Changing a minibinder against siroheme decarboxylase

The target is siroheme decarboxylase from Thermodesulfobium: MSNEKKIKLTEVEEALLEKIQHNFPIVEKPFDELGAQLGISPEMTIELLKKLKSEGIIRLIGGVFDPRKLGFKGTLIGLKVDKNHIDRIVEKINECHGVSHNYLRDHEYNLWFTLIMPSKEEINAFIEELRKEDGVISLIELPAKRIFKIDVRFKIKD

The starting binder is: NNLTPEEARREFQRLMRIYRRALEEGDDDGAEDAHMALIMLVNFHPFLMELFPQEMLRVAAEQ

A model of the two together, with the target as the first chain:
């Protein structure tokens, strides 16, 4: 088990990351717009973005930040959902702040979404809740690493 | 989030190749890095989920 340090963020820094994660404004003055949404000046918004970039929290590739530095965990989930329950399950999933979704009606696994939450425990709790929902027949995750199987072998005596 | 749709498609394909190779080779750190990068890319560009669902399902089933 690695002993990994997590960077602590102020409430304003968390709010800033939330907005740029989901909806960076594509306008003439994006920092004025972000600052107005956060109740801070555009100059302060820029300073916070510079800080987050210098700490490796915001990366250069397409403005995508590295959520591992923030302690966020992510996964990709595919559901096999009974057709009579699809609309209800989609509504339930959309209530979760960390979810985005896309579905495939012509496939066995007909509902797919990404899930990004502050901890692995929260991800696991959400997944277990979904497994128990009426209409959710099966759930799979895109694996984050190769799965190690632990063999429990009983010693066979002749 | 600054990528055009075509740039996002190319980045997805590149990351998927890296991810699949890392899984095959047992490179756990590389697989985890690419996995999270894919999650973020799809989260910012949701149309990617519509384009490559079969590839994602294949990888999940192979594990």
């Amino acid at each position: 088990m690695s002993n990994e340090k997590k960077i602590k963020l102020t409430e304003v820094e968390e709010a800033l990351l939330e907005k740029i994660q989901h909806n960076f404004p594509i306008v003439e003055k994006p920092f004025d717009e972000l600052g107005a949404q956060l109740g801070i000046s555009p100059e302060m918004t820029i300073e916070l973005l510079k800080k987050l970039k210098s700490e490796g929290i915001i990366r250069l590739i397409g403005g995508v930040f590295d959520p591992r530095k923030l302690g966020f965990k992510g996964t990709l989930i595919g559901l096999k959902v009974d057709k009579n329950h699809i609309d209800r399950i989609v509504e339930k999933i959309n209530e979760c702040h960390g979810v985005s979704h896309n579905y495939l009606r012509d496939h066995e696994y007909n509902l797919w979404f990404t899930l990004i939450m502050p901890s692995k425990e929260e991800i696991n709790a959400f997944i277990e809740e979904l497994r128990k929902e009426d209409g959710v027949i099966s759930l799979i995750e895109l694996p984050a690493k190769r799965i190690f199987k632990i063999d429990v072998r009983f010693k066979i005596k002749d | 989030n600054n990528l055009t749709p075509e740039e996002a498609r190319r980045e997805f394909q590149r990351l998927m190749r890296i991810y699949r190779r890392a899984l095959e080779e047992g490179d756990d750190d590389g697989a985890e890095d690419a996995h999270m990068a894919l999650i973020m890319l799809v989260n910012f560009h949701p149309f990617l989920m519509e384009l490559f669902p079969q590839e994602m399902l294949r990888v999940a089933a192979e594990q």

All structures and binding outcomes here come from prediction, and none has been measured.

What happens when the starting binder receives His35Tyr in helix 2 and Leu57Glu in helix 3?

Result: The modelled interface deteriorates sharply, and neither change is kept. His35 lies against target Thr75, Leu142 and Ala144 and hydrogen-bonds to the Leu142 backbone, while Leu57 meets target Tyr109. The variant cannot be placed reliably on the target. Tyrosine may be too bulky, or glutamate too polar, but their effects cannot be separated.

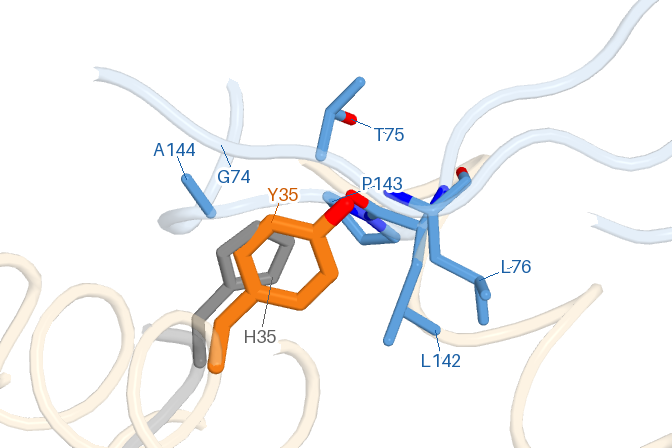
His35Tyr, laid onto the earlier design's pose near target Thr75, Leu142 and Ala144, with the old side chain gray, the new one orange and target residues blue. Only one of the repeated predictions is pictured each time, with dashes for its possible hydrogen bonds; the text follows the consensus of the predictions, so the two can differ.

How does the starting binder respond to Leu23Trp in helix 1 together with Met49Ile in helix 3?

Result: Predicted binding is about the same, so the starting design stays. Tryptophan retains the leucine's contact with target Lys145 and also reaches Pro143 and Arg146. Isoleucine keeps target Trp112 but trades Leu76, Asn102 and Phe113 for Tyr103 and a backbone hydrogen bond to Arg105. Both changes may be tolerated, or one may offset the other.

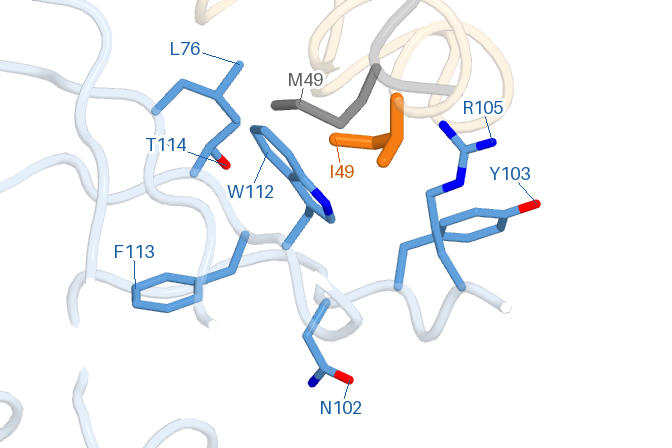
Met49Ile among target Leu76, Tyr103, Arg105, Trp112 and Phe113.

What does Ala37Asp, in binder helix 2, do to the starting design?

Result: The modelled interaction gets much stronger, and this variant becomes the best design so far. Alanine has no consistent partner on the target, whereas aspartate forms a salt bridge with target Arg68. Binder Asp33, a helical turn away, already pairs with that arginine and now adds a backbone hydrogen bond to it. Engaging Arg68 from both positions probably steadies the helix on the target.

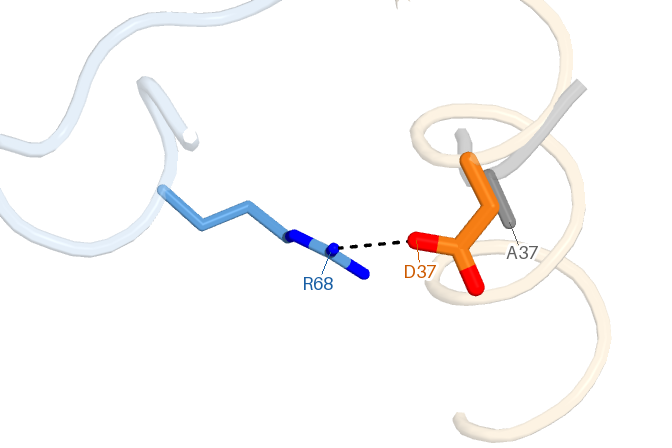
Ala37Asp beside target Arg68.

With Asp37 in place, what follows from Leu23Ala in binder helix 1?

Result: The variant is a far poorer predicted binder and is dropped. Leucine rests against target Lys145, while alanine only grazes Phe148. The binder moves, and its Asp28 loses Lys145 as its Glu32 loses a backbone hydrogen bond to target Ala144. The larger side chain may help support this end of the interface.

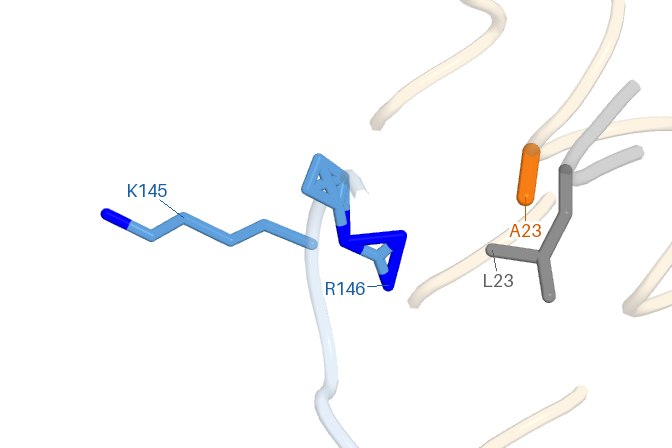
Leu23Ala near target Lys145 and Arg146.

How does the best design so far fare with Met36Gln in helix 2?

Result: The modelled interface holds level, and Met36 stays. Methionine touches target Pro67, Arg68, Lys73 and Gly74. Glutamine keeps Arg68 and Gly74, and its amide hydrogen-bonds to the Gly74 backbone. The binder settles differently, with Tyr19 and Leu23 giving up target contacts, so polar and nonpolar gains and losses appear to balance.

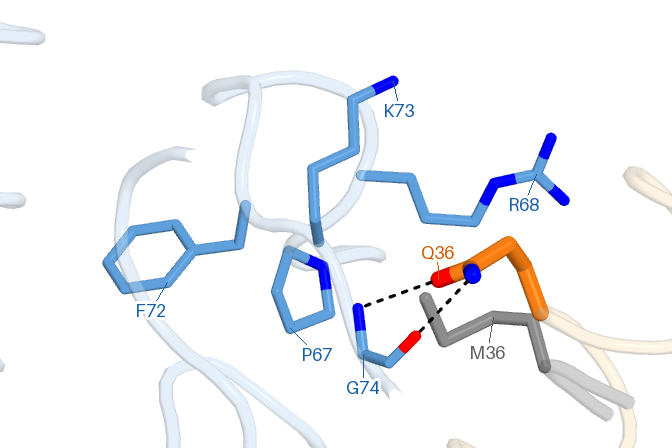
Met36Gln with target Pro67, Arg68, Lys73 and Gly74.

What is the effect of Phe44Met, toward the end of binder helix 2?

Result: The modelled interaction gets much weaker, and the change is discarded. The phenylalanine ring sits against target Val64, but methionine merely brushes Gly62. Next door, binder Asn43 loses its hydrogen bond to the backbone of target Ser100. Methionine seems to offer nothing in place of the ring's contact.

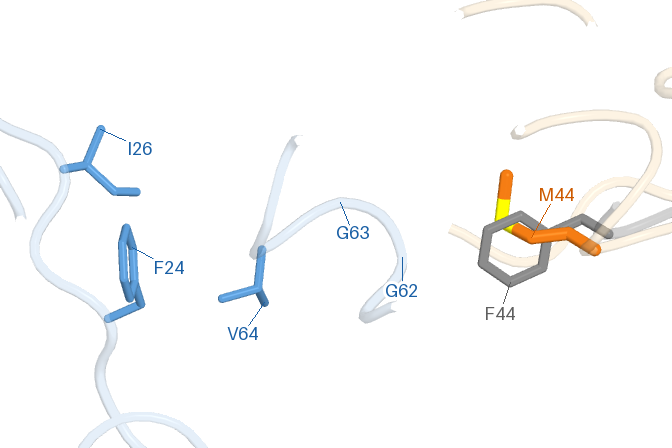
Phe44Met near target Gly62 and Val64.

How does Ile39Tyr, in the middle of binder helix 2, compare with the best design so far?

Result: It is a much poorer predicted binder, so Ile39 remains. Isoleucine nestles against Gly74, Thr75, Thr114 and Ile116 on the target's strands. With tyrosine, no dependable binding arrangement emerges. A long, rigid ring probably cannot fit where the helix approaches the sheet so closely.

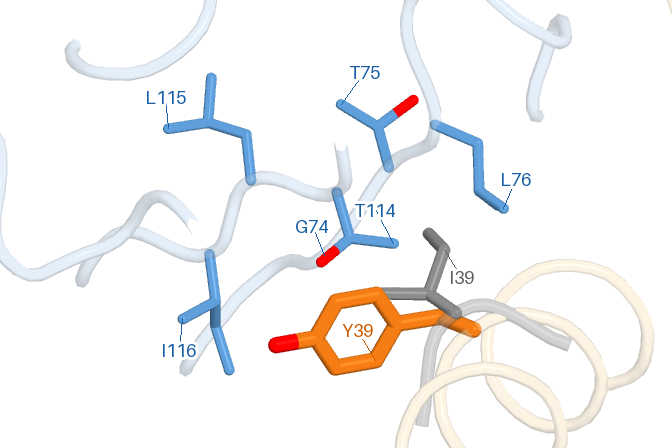
Ile39Tyr with target Gly74, Thr75, Thr114 and Ile116.

What comes of combining Phe44Arg in binder helix 2 with Pro46His in helix 3?

Result: The modelled interface improves, and both changes join Asp37 in the best design so far. Arginine makes only glancing contact with target Val64. Proline had a backbone hydrogen bond to target Asn102, whereas histidine leans against target His101 and hydrogen-bonds to it. The binder repositions, and its Glu32 gains a salt bridge to target Lys73 while Tyr19 and Leu23 lose contacts. The histidine pairing is a plausible contributor, but neither change is tested alone.

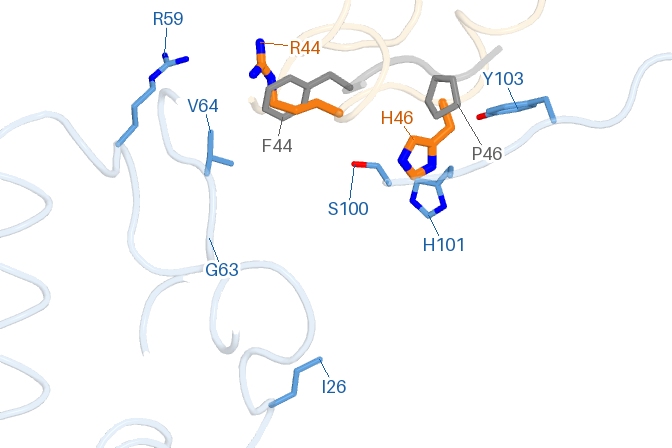
Pro46His and Phe44Arg near target Val64, Ser100 and His101.

What happens if that design then receives His46Lys?

Result: The modelled interaction gets weaker, and His46 is retained. Lysine hydrogen-bonds to the backbone of target His101, and its own backbone bonds to Asn102, but the histidine's close fit against His101 is gone. The binder also shifts and loses the salt bridge from Glu32 to target Lys73. A polar ring appears to suit this spot better than a flexible, charged chain.

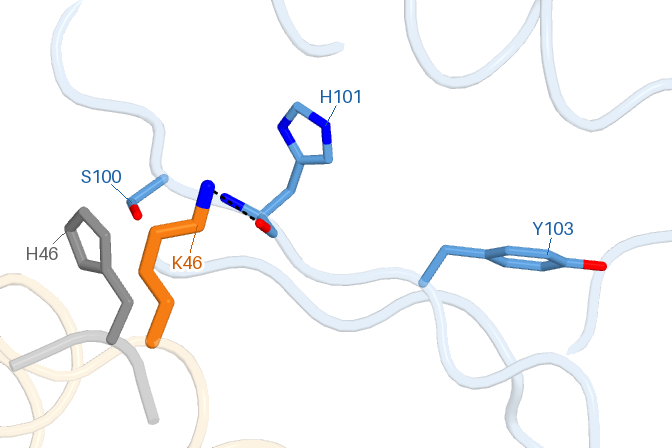
His46Lys beside target Ser100, His101 and Tyr103.

What does Glu32Asn, early in binder helix 2, do to the best design so far?

Result: The modelled interface deteriorates greatly, and the variant is set aside. Glutamate's salt bridge with target Lys73 gives way to a hydrogen bond between the backbones of Asn32 and target Ala144. As the binder moves, its Phe52, Met56 and Leu57 lose nonpolar contacts. Asparagine is uncharged, shorter and less suited to a helix, and this variant alone cannot say which matters.

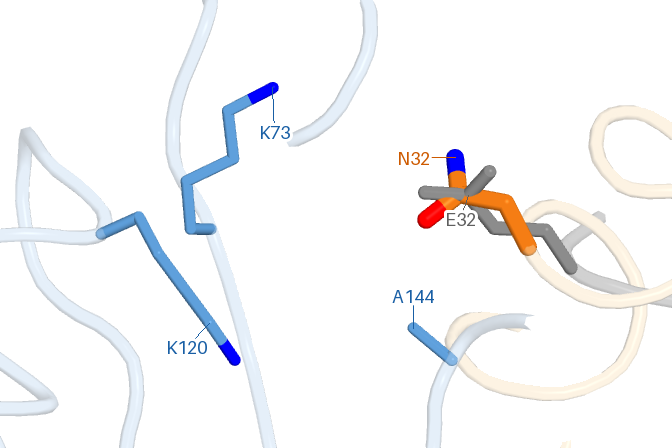
Glu32Asn near target Lys73 and Ala144.

How do Asn43Leu in binder helix 2 and Met49Pro in helix 3 work out together?

Result: The pair makes a far poorer predicted binder and is not carried forward. Asn43 hydrogen-bonds to target Ser100 and Thr114. Leucine still touches both and gains a backbone bond to His101, but its side chain cannot form hydrogen bonds. Proline keeps only a contact with target Arg105, losing the methionine's hold on Tyr103 and Trp112, and it may distort the helix. Either change could be responsible.

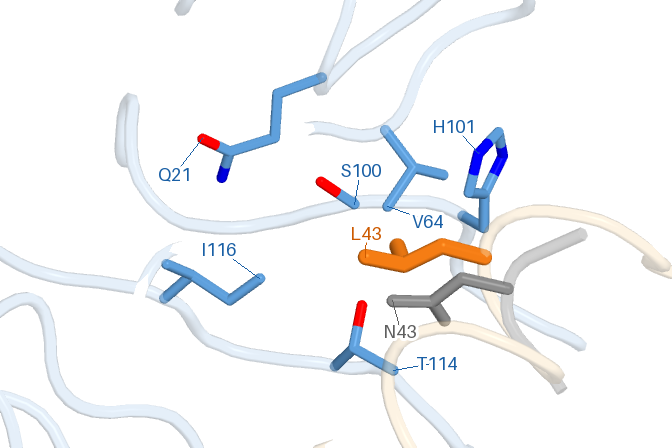
Asn43Leu with target Ser100, His101 and Thr114.

How does the best design so far respond to Arg44Met?

Result: Its modelled interaction gets far weaker, so Arg44 stays. A light touch on target Val64 becomes a light touch on Gly62, and the binder moves, breaking the salt bridge from Glu32 to target Lys73. The sparse local contacts do not explain so large a loss, though methionine now fares badly against both phenylalanine and arginine.

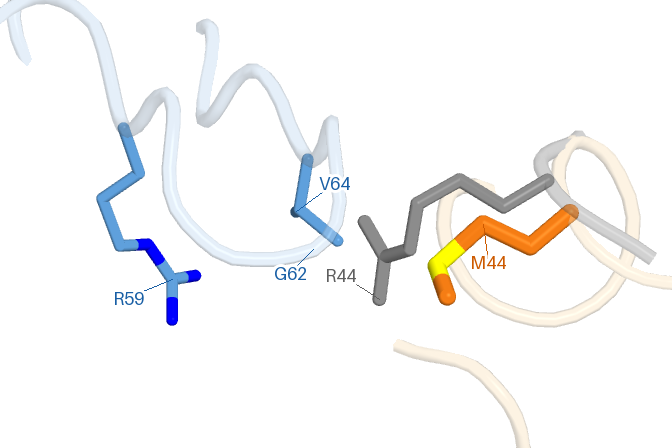
Arg44Met near target Arg59, Gly62 and Val64.

What is the outcome of Ile39His in binder helix 2?

Result: The modelled interface deteriorates severely, and isoleucine is kept. Histidine still meets target Gly74, Thr75 and Thr114 but loses Ile116, and binder His35 comes away from Thr75. Taken with the tyrosine variant, this suggests that the site prefers a branched, nonpolar side chain to a flat ring bearing polar atoms.

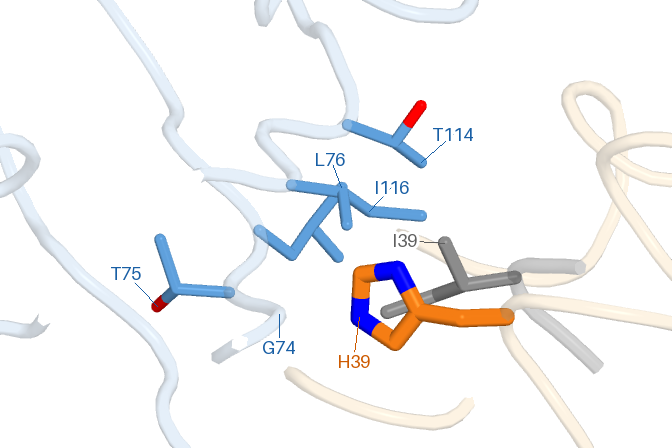
Ile39His among target Gly74, Thr75, Thr114 and Ile116.

What happens with Asp33Pro in binder helix 2 plus Phe52Ile in helix 3?

Result: This variant is a much poorer predicted binder, and both changes are dropped. Aspartate holds target Arg68 through a salt bridge and a backbone hydrogen bond, while proline scarcely reaches it. Isoleucine preserves the phenylalanine's contact with target Leu76, although binder Met56 loses Leu76 as the binder shifts. The loosened grip on Arg68 is the likelier cause, but it is not isolated.

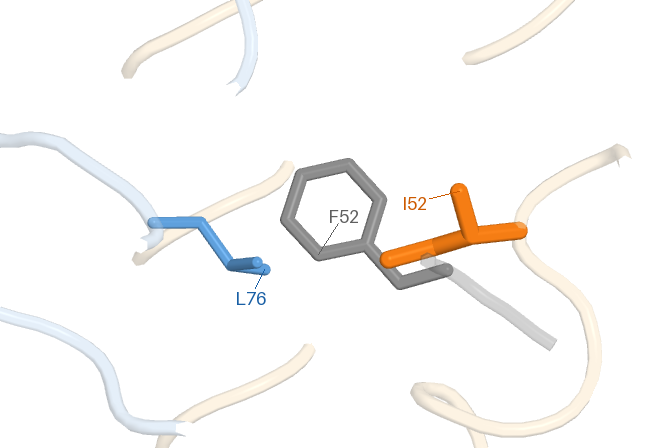
Phe52Ile beside target Leu76, with the old binder laid onto the new pose.

What does Pro53Ile, within binder helix 3, do to the best design so far?

Result: The modelled interaction gets stronger, and Ile53 is carried forward with Asp37, Arg44 and His46. Proline touches only target Trp112, whereas isoleucine also reaches Tyr103 and Arg105. Binder Met49 gives up Trp112, but Asp28 gains a salt bridge to target Lys145. The larger nonpolar side chain probably covers the aromatic patch better, and removing proline may also make the helix more regular.

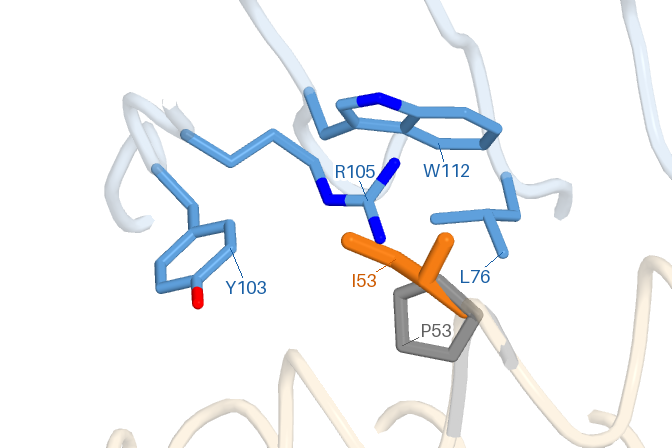
Pro53Ile with target Tyr103, Arg105 and Trp112.

In this new design, what is the effect of Glu32Gln?

Result: The modelled interface is essentially unchanged, and Glu32 stays. Glutamine gives up the salt bridge to target Lys73 and rests against Ala144. The charge therefore looks dispensable here. Since glutamine matches glutamate in length and suits a helix, those properties may be what asparagine lacks, although the two are tested in different designs.

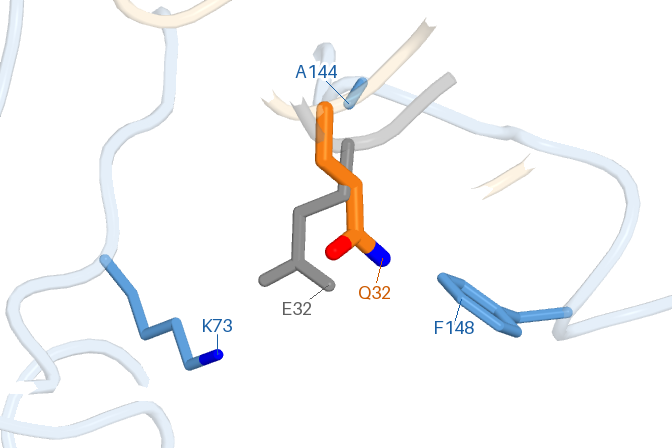
Glu32Gln near target Lys73 and Ala144.

What about Asn1Glu, in the loop at the binder's N-terminus?

Result: The variant is a comparable predicted binder and is not adopted. Neither asparagine nor glutamate makes lasting contact with the target, so the added charge presumably just faces solvent.

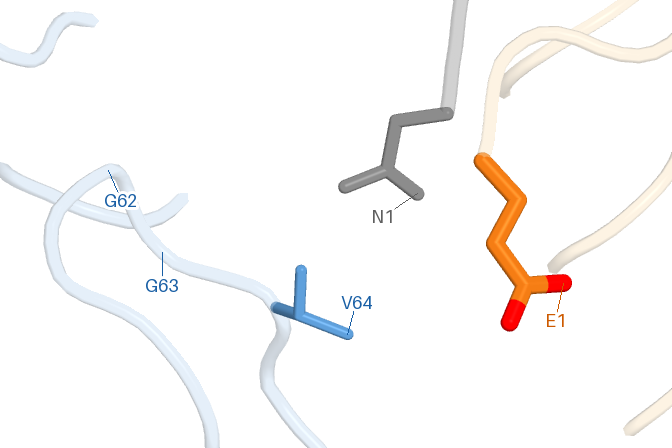
Asn1Glu with target Gly62, Gly63 and Val64.

How does the best design so far fare with Leu23Thr in helix 1 and Ile39Val in helix 2?

Result: The modelled interface deteriorates, and neither change is kept. Threonine loses the leucine's contact with target Lys145, and binder Asp28 loses its salt bridge there too. Valine, a carbon shorter than isoleucine, holds target Thr114 and Ile116 but no longer reaches Gly74 or Thr75. Both changes shrink a side chain at the interface, and either may contribute.

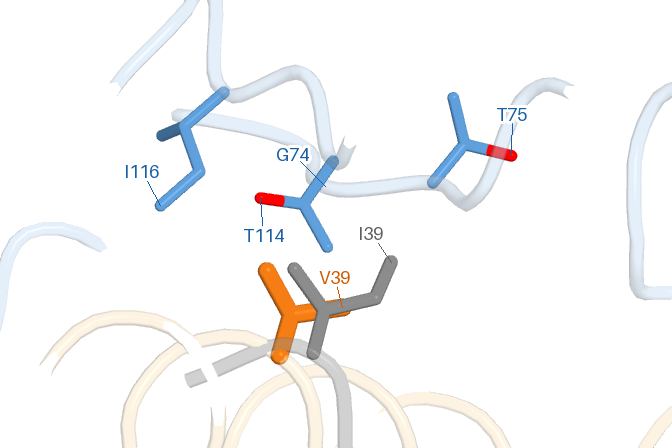
Ile39Val with target Gly74, Thr75, Thr114 and Ile116.

What follows from Asp37Leu in binder helix 2 together with Gln63Met at the C-terminus?

Result: Predicted binding hardly moves, so the best design so far stands. Leucine replaces the salt bridge to target Arg68 with a nonpolar contact on the same residue. Methionine lies against target Arg146 and Phe148, where glutamine only skims Arg146. Reaching Arg68 may matter more than carrying a charge, or the methionine may be making up for a loss.

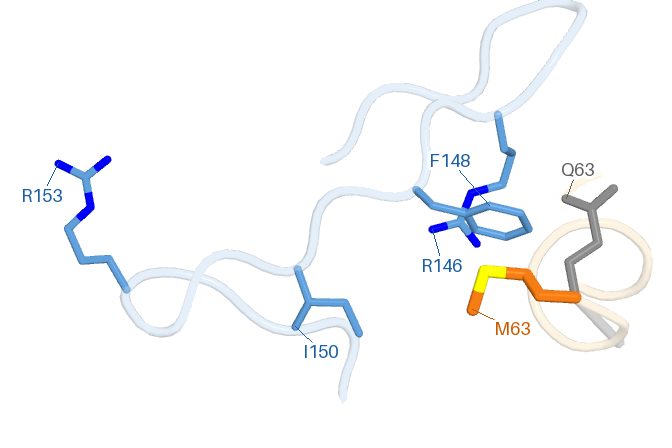
Gln63Met near target Arg146 and Phe148.

The best design overall carries Ala37Asp, Phe44Arg, Pro46His and Pro53Ile. It is a far better predicted binder than the starting design, and its interface is modelled with confidence. Its sequence is: NNLTPEEARREFQRLMRIYRRALEEGDDDGAEDAHMDLIMLVNRHHFLMELFIQEMLRVAAEQ

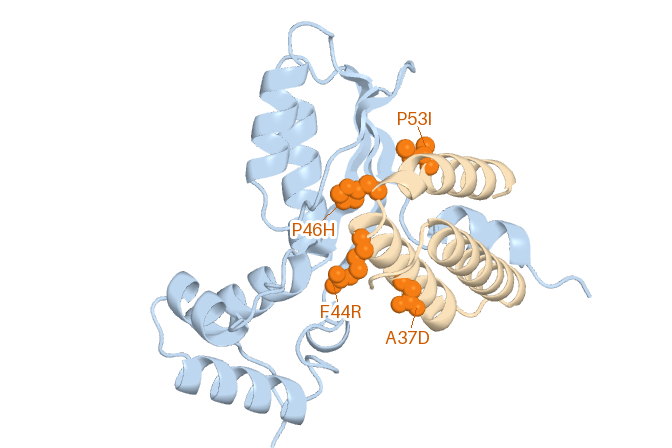
The whole final complex, with the target pale blue, the binder pale orange and the side chains that differ from the start as orange spheres.

The predictions favor a binder whose helix 2 lies closely along the target's sheet. Ile39 fills the site formed by target Gly74, Thr75, Thr114 and Ile116, flanked by binder His35 and Asn43, which hydrogen-bond to the target's Leu142 backbone and Thr114. Binder positions 33 and 37 do well with side chains that engage target Arg68, and aspartate serves at both. Position 32 appears to need a long polar side chain, with either glutamate or glutamine accepted.

Beyond this core, the predictions favor binder His46 against target His101, alongside Arg44, which in the final model hydrogen-bonds to the backbone of target Gln21. Nonpolar side chains at binder positions 49, 52, 53, 56 and 57 cover target Leu76, Tyr103, Trp112 and Leu142, with isoleucine preferred to proline at 53. Position 23 favors a sizeable nonpolar residue near target Lys145.

The changes to avoid in the binder, as predicted, are tyrosine or histidine at 39, alanine at 23, asparagine at 32, methionine at 44 and lysine at 46. Introducing proline at 33 or 49 is also suspect, though each is tested only alongside another change.